Engineer: The target is an anti-sigma factor antagonist from Balneolales: MKLDLQQNEDYALLTPHASKLDSTVAPDLKSNIILLGNTFDTGGLIINLENVEFADSSGLSALLLAFRMYRDSGRTLVLCCLQERVQKLLDISQLTNSFIIKERLDEAIEVFTAYESDDDEDADDDDDF

The starting minibinder is: SLSPEAQKKIKNLSKYYKELKDFKLEQMAKNKDDPEKYKKYAKFYRRNKRFFLRELKKILESQ

Modelled complex:
């Protein structure tokens, strides 16, 4: 499947181009998630679902793989730009509250850069509580 | 008064935060003799804490 991969020190960003996350693309998506997670030691992963109009249980299993893989290594997973049918799949599957979901990409990026506020930047090494 | 939906979101968010936090604290302890790895996980720990607090605030404000 075609997809975009970007990364910096704070996060990796994966943007699938497929309009359907189904059994025809889920294995390839999983392989890219594994590659990113094992290749780049970032604070987490953003999966930008802006092109995805539909997902089934195979597509959902790929998203759950990303969630578990990043969680198990202490890294954050964020999903963003969900279209209605994908959001409904998560709702029906009772997973909406298990994922961190943002409407826009800039909001998802903010998850990894939000502590650049003045008070938190000054306390980088001393911020134990 | 929190709605049942907000309570569920906070519960799931808190569980997720605790799991991510515990891993980072474990890595910091494991790597106390490796300053670069220690600083990396300490940085991720502070980002994770800030993220959690911001998400919690948003949930409470969306009531």
């Amino acid at each position: 499947m075609k997809l975009d991969l970007q990364q910096n020190e704070d996060y990796a960003l994966l943007t699938p181009h497929a309009s359907k996350l189904d059994s025809t693309v889920a294995p390839d998506l999983k392989s890219n998630i594994i590659l990113l997670g094992n290749t780049f030691d970032t604070g987490g992963l953003i999966i930008n679902l802006e092109n995805v109009e539909f997902a089934d249980s195979s597509g959902l299993s790929a998203l759950l793989l990303a969630f578990r893989m990043y969680r198990d290594s202490g890294r954050t997973l964020v999903l963003c730009c969900l279209q209605e049918r994908v959001q409904k799949l998560l709702d029906i599957s009772q997973l909406t509250n298990s994922f961190i979901i943002k409407e826009r990409l800039d909001e998802a990026i903010e998850v990894f850069t939000a502590y650049e506020s003045d008070d938190d930047e000054d306390a980088d090494d001393d911020d134990d509580f | 008064s929190l709605s049942p939906e907000a309570q569920k979101k906070i519960k799931n968010l808190s569980k997720y935060y605790k799991e991510l936090k515990d891993f980072k604290l474990e890595q910091m302890a494991k790597n106390k003799d490796d300053p670069e790895k220690y600083k990396k996980y300490a940085k991720f720990y502070r980002r994770n804490k800030r993220f959690f607090l911001r998400e919690l605030k948003k949930i409470l404000e969306s009531q």

Analyst: Every structure and effect we discuss is predicted, and none is measured.

Engineer: Binder K8, on helix 1, only grazes target N97. Does K8A strengthen the binder's hold?

Analyst: No, predicted binding gets weaker, and no reliable bound arrangement emerges. So faint a contact hardly explains the loss.

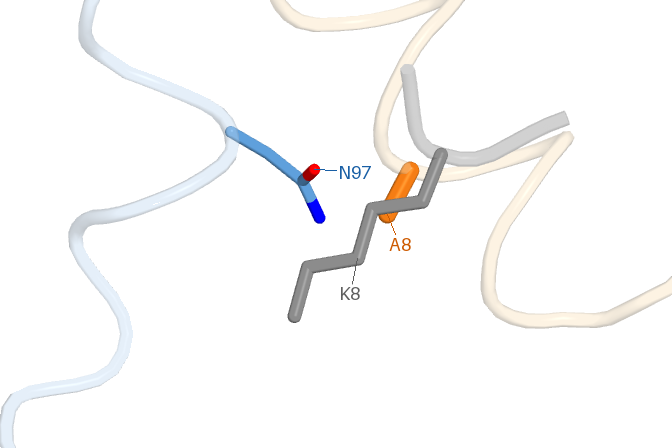
K8A beside target N97, with the old side chain gray, the new one orange and target residues blue. The close-ups each come from a single predicted structure, whose polar contacts are dashed; the text counts only contacts that most of the models share.

Engineer: Binder K49, on helix 2, has no lasting target contact. Should I expect K49Y to boost binding?

Analyst: No, expect a steep decline. The variant cannot be placed confidently, and the contacts don't reveal why an aromatic ring is so costly here.

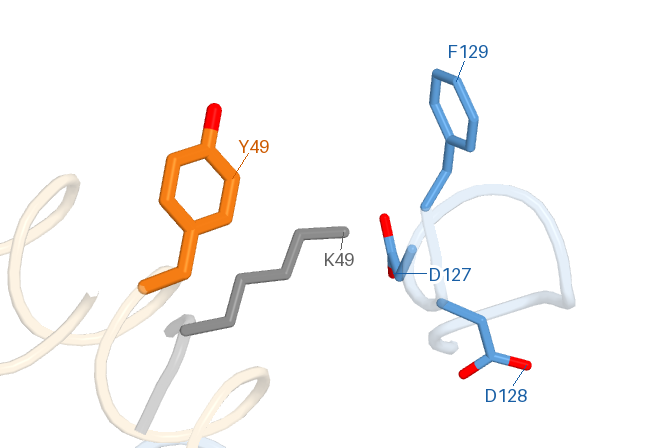
K49Y with target D127, D128 and F129.

Engineer: On helix 2, binder R46 touches target D124. Binder R47 and R50 form salt bridges with target D10 and D120 respectively, and both lean on target Y115. Which way does affinity move with R46K, R47F and R50N?

Analyst: Downward, in the prediction, with the bound position uncertain. Removing two positive charges near acidic residues may contribute, but this variant cannot separate the substitutions.

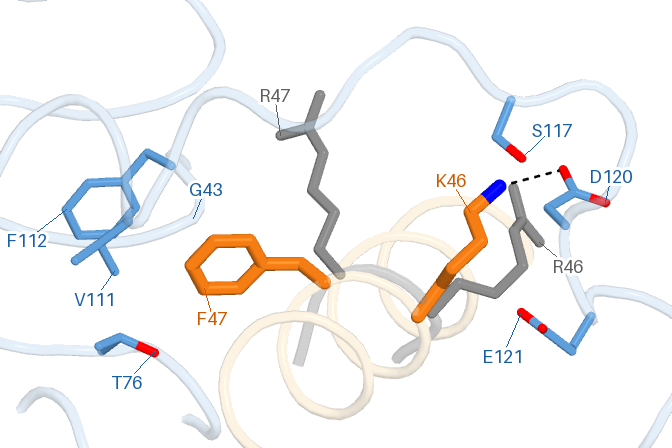
R47F and R46K with target G43, F112, D120 and E121.

Engineer: Binder K40, on helix 2, lies against target D41 in a salt bridge. Does K40F weaken the interaction?

Analyst: Yes, the modelled interaction weakens. There is no trustworthy placement, but phenylalanine cannot pair with aspartate's charge, which is a plausible cause.

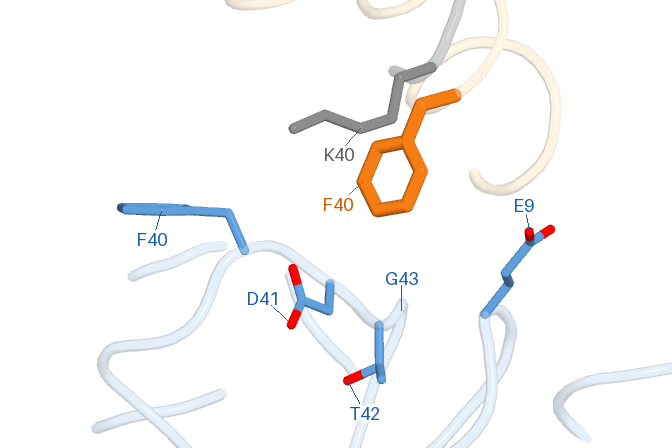
K40F with target E9, D41 and T42.

Engineer: Binder K24, on helix 1, hydrogen-bonds to the backbone of target G74. So if I introduce K24N, does binding go down?

Analyst: No, predicted binding goes up sharply, and this becomes the working design. Binder N24 keeps that bond and also nestles against the glycine. Binder N48 gains a bond to the same backbone and binder F44 reaches target R75, while binder N12 loses its bond to target N97. The shorter, neutral amide probably lets this target loop sit closer.

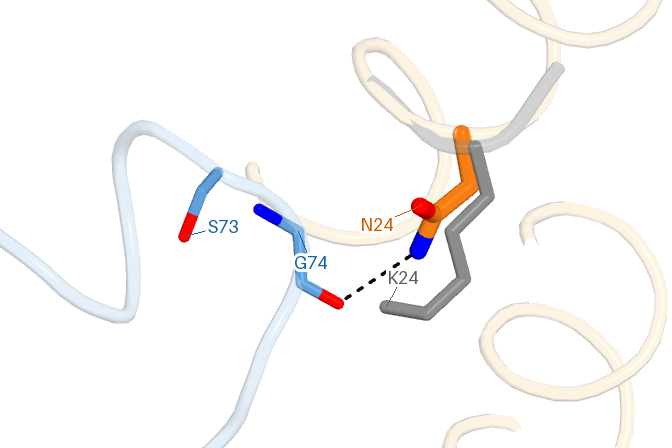
K24N with target S73 and G74.

Engineer: On helix 1, binder K8 now rests on target N97, and binder L13 brushes target I100. On helix 2, F44 covers target T42, G43 and R75, and F51 meets target I100 and V111. Do K8T, L13W, F44H and F51Y leave binding unchanged?

Analyst: No, computed binding goes down. The tryptophan settles on target I100 and the tyrosine keeps the old partners, but threonine scarcely reaches target N97 and histidine retains only target R75. Reduced loop coverage may matter, though no substitution is isolated.

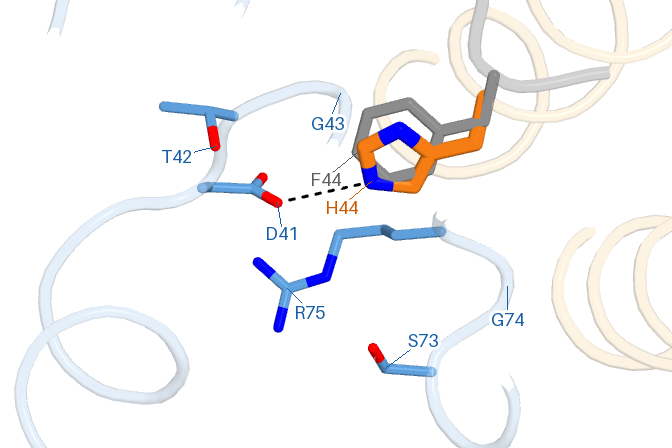
F44H with target T42, G43 and R75.

Engineer: Binder Y16, on helix 1, touches target F67, R71, T76 and I100 and bonds to target L77's backbone. Binder K21 skims target D127 and F129, binder K49 bonds to target D125's backbone, and binder F51 meets target I100 and V111. Do Y16F, K21D, K49H and F51A strengthen the hold?

Analyst: No, predicted binding gets much weaker, with no dependable bound structure. Possible causes include losing tyrosine's hydroxyl, shrinking a hydrophobic side chain and putting aspartate near the target's acidic tail.

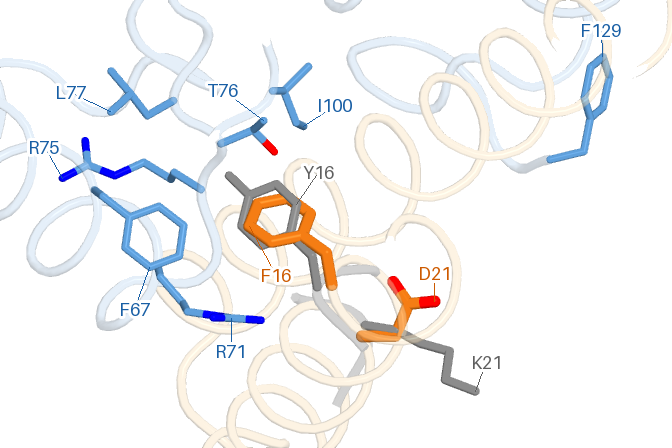
Y16F and K21D with target F67, R71, L77 and F129.

Engineer: Binder K49 and F51 have those same partners, and R54, further along helix 2, touches target A114. Should I expect a boost from K49L, F51M and R54E?

Analyst: No, expect a decline. Leucine and glutamate make no persistent contact, methionine lies on target T76 and V111, and binder R50 loses a salt bridge to target D119. A less positive helix may suit this acidic region poorly.

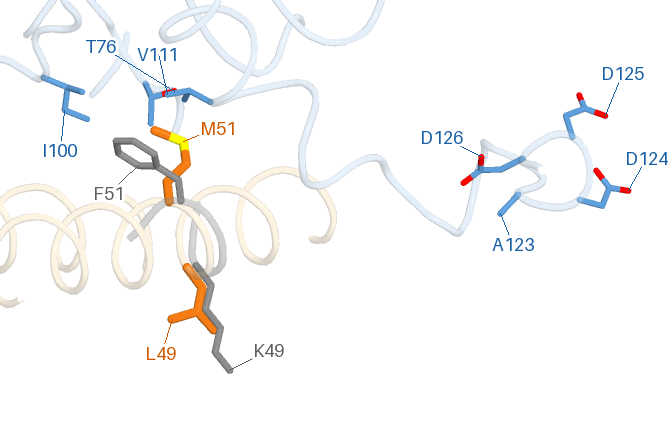
F51M and K49L with target T76, V111 and D125.

Engineer: Binder E55, on helix 2, forms a salt bridge with target K102. Which direction does affinity move with E55K?

Analyst: Far downward, as modelled. The binder's position becomes uncertain, but the likely reason is that an attractive charge pair turns repulsive.

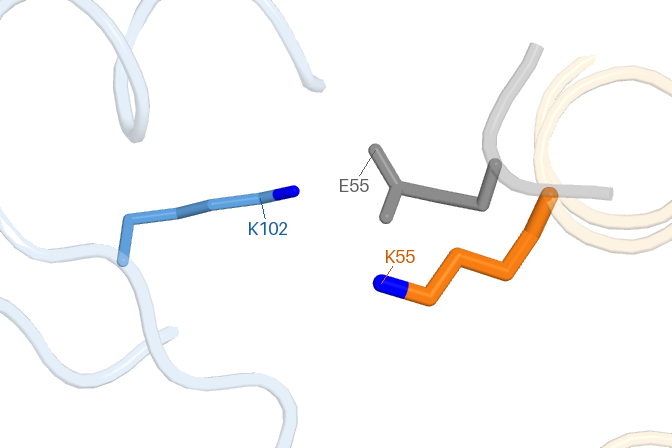
E55K with target K102.

Engineer: On helix 1, L20 contacts target R71, G74 and R75, and F23 covers target D72, S73 and G74. Binder R47 makes a salt bridge to target D10, hydrogen-bonds to it and target Y115, and touches target F112. Do L20Q, F23S and R47W weaken the interaction?

Analyst: Yes, the predicted interaction weakens greatly, leaving no credible placement. Polar replacements probably cover the target loop poorly, and tryptophan may fit badly, but their shares are unknown.

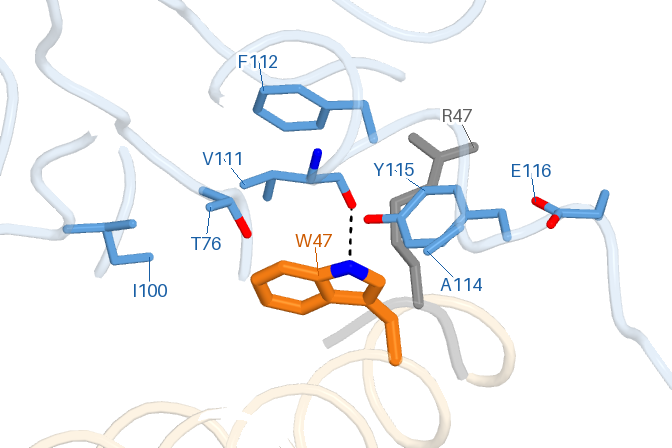
R47W with target V111, F112 and Y115.

Engineer: Along helix 2, F44 covers target T42, G43 and R75. Binder R50 bonds to target Y115's backbone and pairs with target D119, while binder L53 has no regular partner. If I introduce F44W, R50F and L53K, does binding drop?

Analyst: No, computed binding goes up, making this the working design. Tryptophan adds target D41 to the old contacts, phenylalanine rests on target A114, and lysine just reaches target D125. Binder N48 also gains a hydrogen bond to target T76. The broader ring may cover the loop better, though credit belongs to the set.

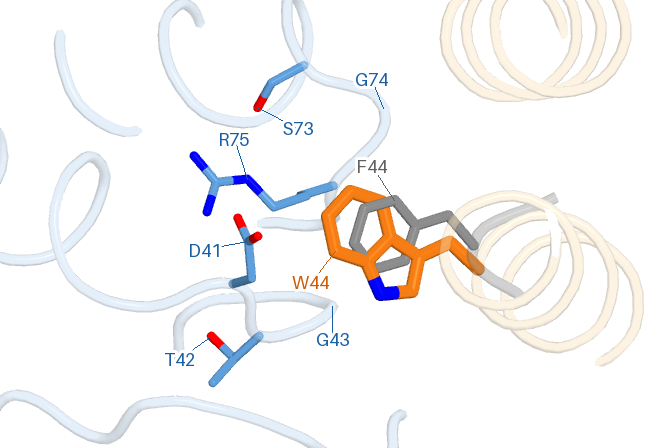
F44W with target D41, T42, G43 and R75.

Engineer: On helix 1, N12 touches target N97 and Y17 touches target F129. Binder R47 pairs with target D10 and bonds to target F112's backbone. Do N12Q, Y17R and R47M leave binding unchanged?

Analyst: Yes, essentially unchanged in the prediction, so the working design stays. Glutamine and arginine keep the old partners, while methionine lies against target G43, F112 and Y115. Binder N48 loses its bond to target G74. New nonpolar contact may offset the lost polar interactions.

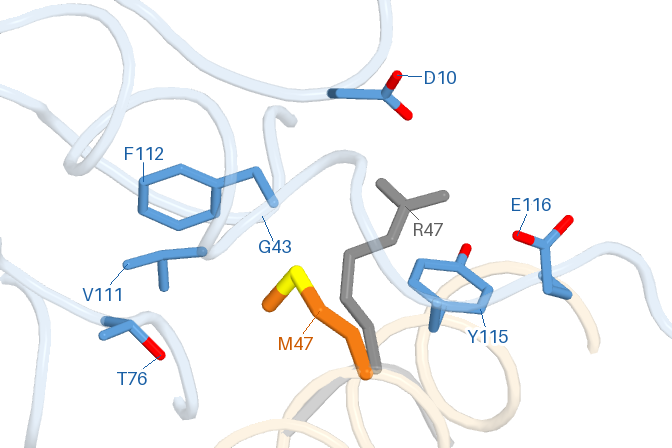
R47M with target D10, G43, F112 and Y115.

Engineer: Binder K21 bonds to target D126's backbone. On helix 2, K43 and E55 form salt bridges with target D10 and K102 respectively, while binder R46 lacks a stable contact. Do K21I, K43L, R46K and E55D strengthen the hold?

Analyst: No, modelled binding gets far weaker, and the complex is poorly defined. Two lysines facing acidic regions disappear, and aspartate may be too short to reach target K102. Any of these could contribute.

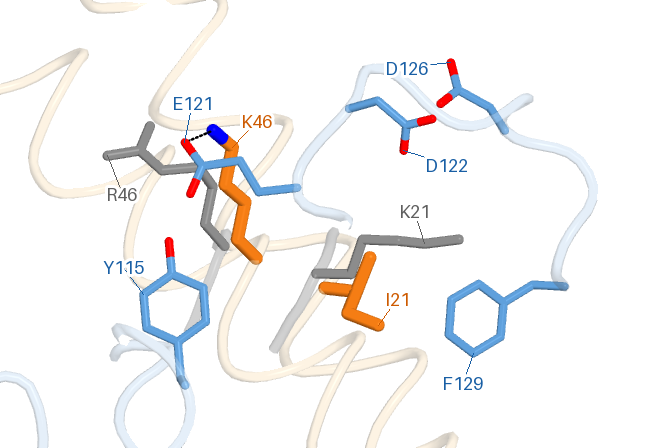
R46K and K21I with target Y115, E121, D126 and F129.

Engineer: With binder R46 still unengaged, should I expect R46K alone to boost binding?

Analyst: No, expect little change, and it isn't kept. Lysine touches target Y115 and D120, while binder R47 loses its backbone bond to target F112. Conserving the charge seems harmless, which points to the other substitutions in both earlier variants containing R46K.

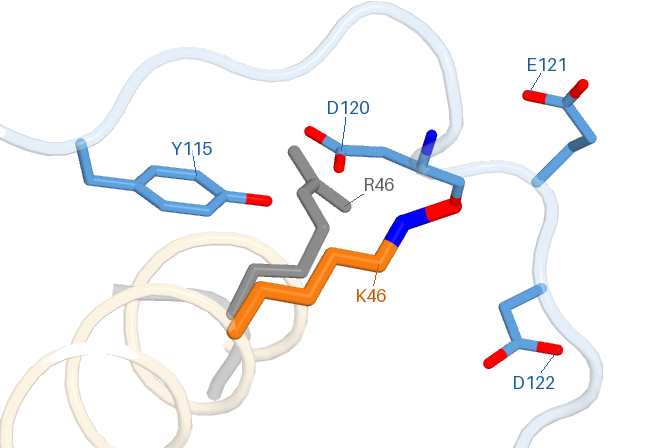
R46K with target Y115, D120 and E121.

Engineer: Binder E19, on helix 1, touches target R71. On helix 2, R47 engages target D10 and F112, F50 rests on target A114, and F51 meets target I100 and V111. Which way does affinity move with E19A, R47M, F50R and F51I?

Analyst: Upward, by prediction, and this becomes the working design. Alanine still touches target R71, methionine meets target G43 and F112, and isoleucine fits against target T76, V111 and F112. The restored arginine bonds to the backbones of target F112 and A114. Binder Y16 trades its backbone bond from target L77 to R71. Nonpolar side chains flanked by hydrogen bonds may suit this patch, but no single substitution can claim the gain.

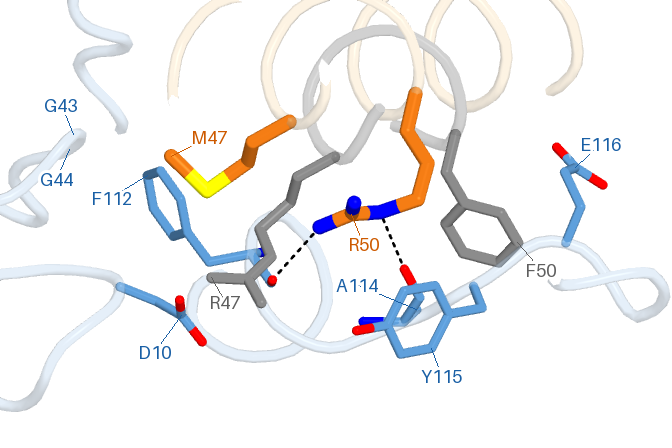
R47M and F50R with target G43, F112 and A114.

Engineer: Binder F23, on helix 1, covers target D72, S73 and G74. Does F23H weaken the interaction?

Analyst: No, the predicted interaction is essentially unaffected, and the working design stays. Histidine keeps those contacts and adds a hydrogen bond to target D72's backbone. Either flat ring apparently serves this loop.

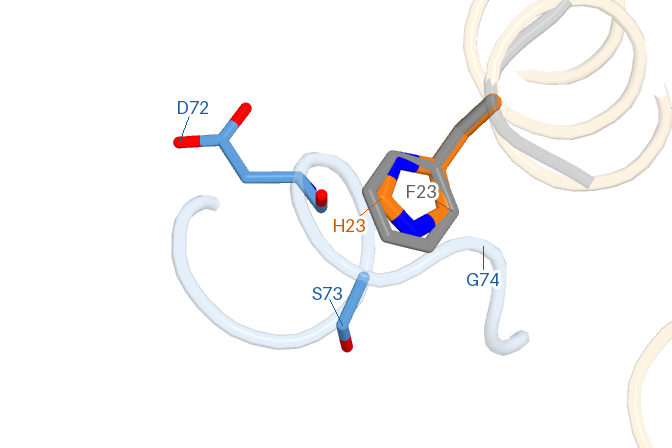
F23H with target D72, S73 and G74.

Engineer: Which design comes out best overall?

Analyst: The one carrying E19A, K24N, F44W, R47M, F51I and L53K, predicted to bind far better than the start: SLSPEAQKKIKNLSKYYKALKDFNLEQMAKNKDDPEKYKKYAKWYRMNKRIFKRELKKILESQ

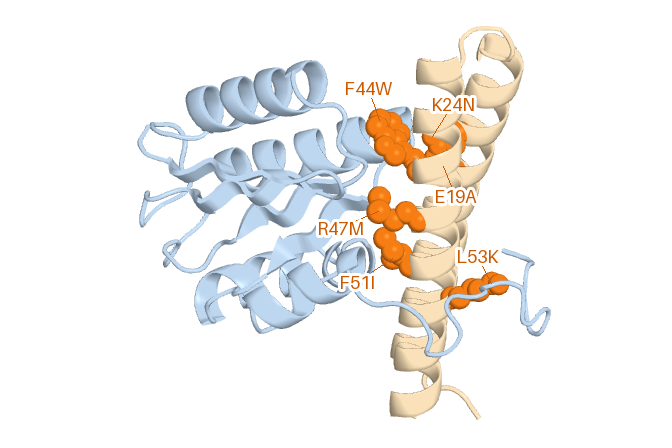
The final complex, with the target pale blue, the binder pale orange and side chains that differ from the start as orange spheres.

Engineer: What does this target want from a binder?

Analyst: The predictions favor close coverage of the target's R71 to T76 stretch. On the binder, that means a short amide at 24, the clearest single gain, alongside hydrogen-bonding N48, aromatic Y16, nonpolar L20 and a ring at 23. Helix 2 does well with tryptophan at 44 over target D41 to G43, and with methionine at 47, arginine at 50 and isoleucine at 51 around target F112. Support for binder positions 16, 20, 44, 47, 50 and 51 comes only from combined substitutions.

They also favor keeping binder K40 opposite target D41 and binder E55 opposite target K102, while binder position 46 accepts arginine or lysine. On the binder, avoid charge reversal at 55, phenylalanine at 40, tyrosine at 49 and alanine at 8, and be wary of removing several positive charges facing the target's acidic loops and tail.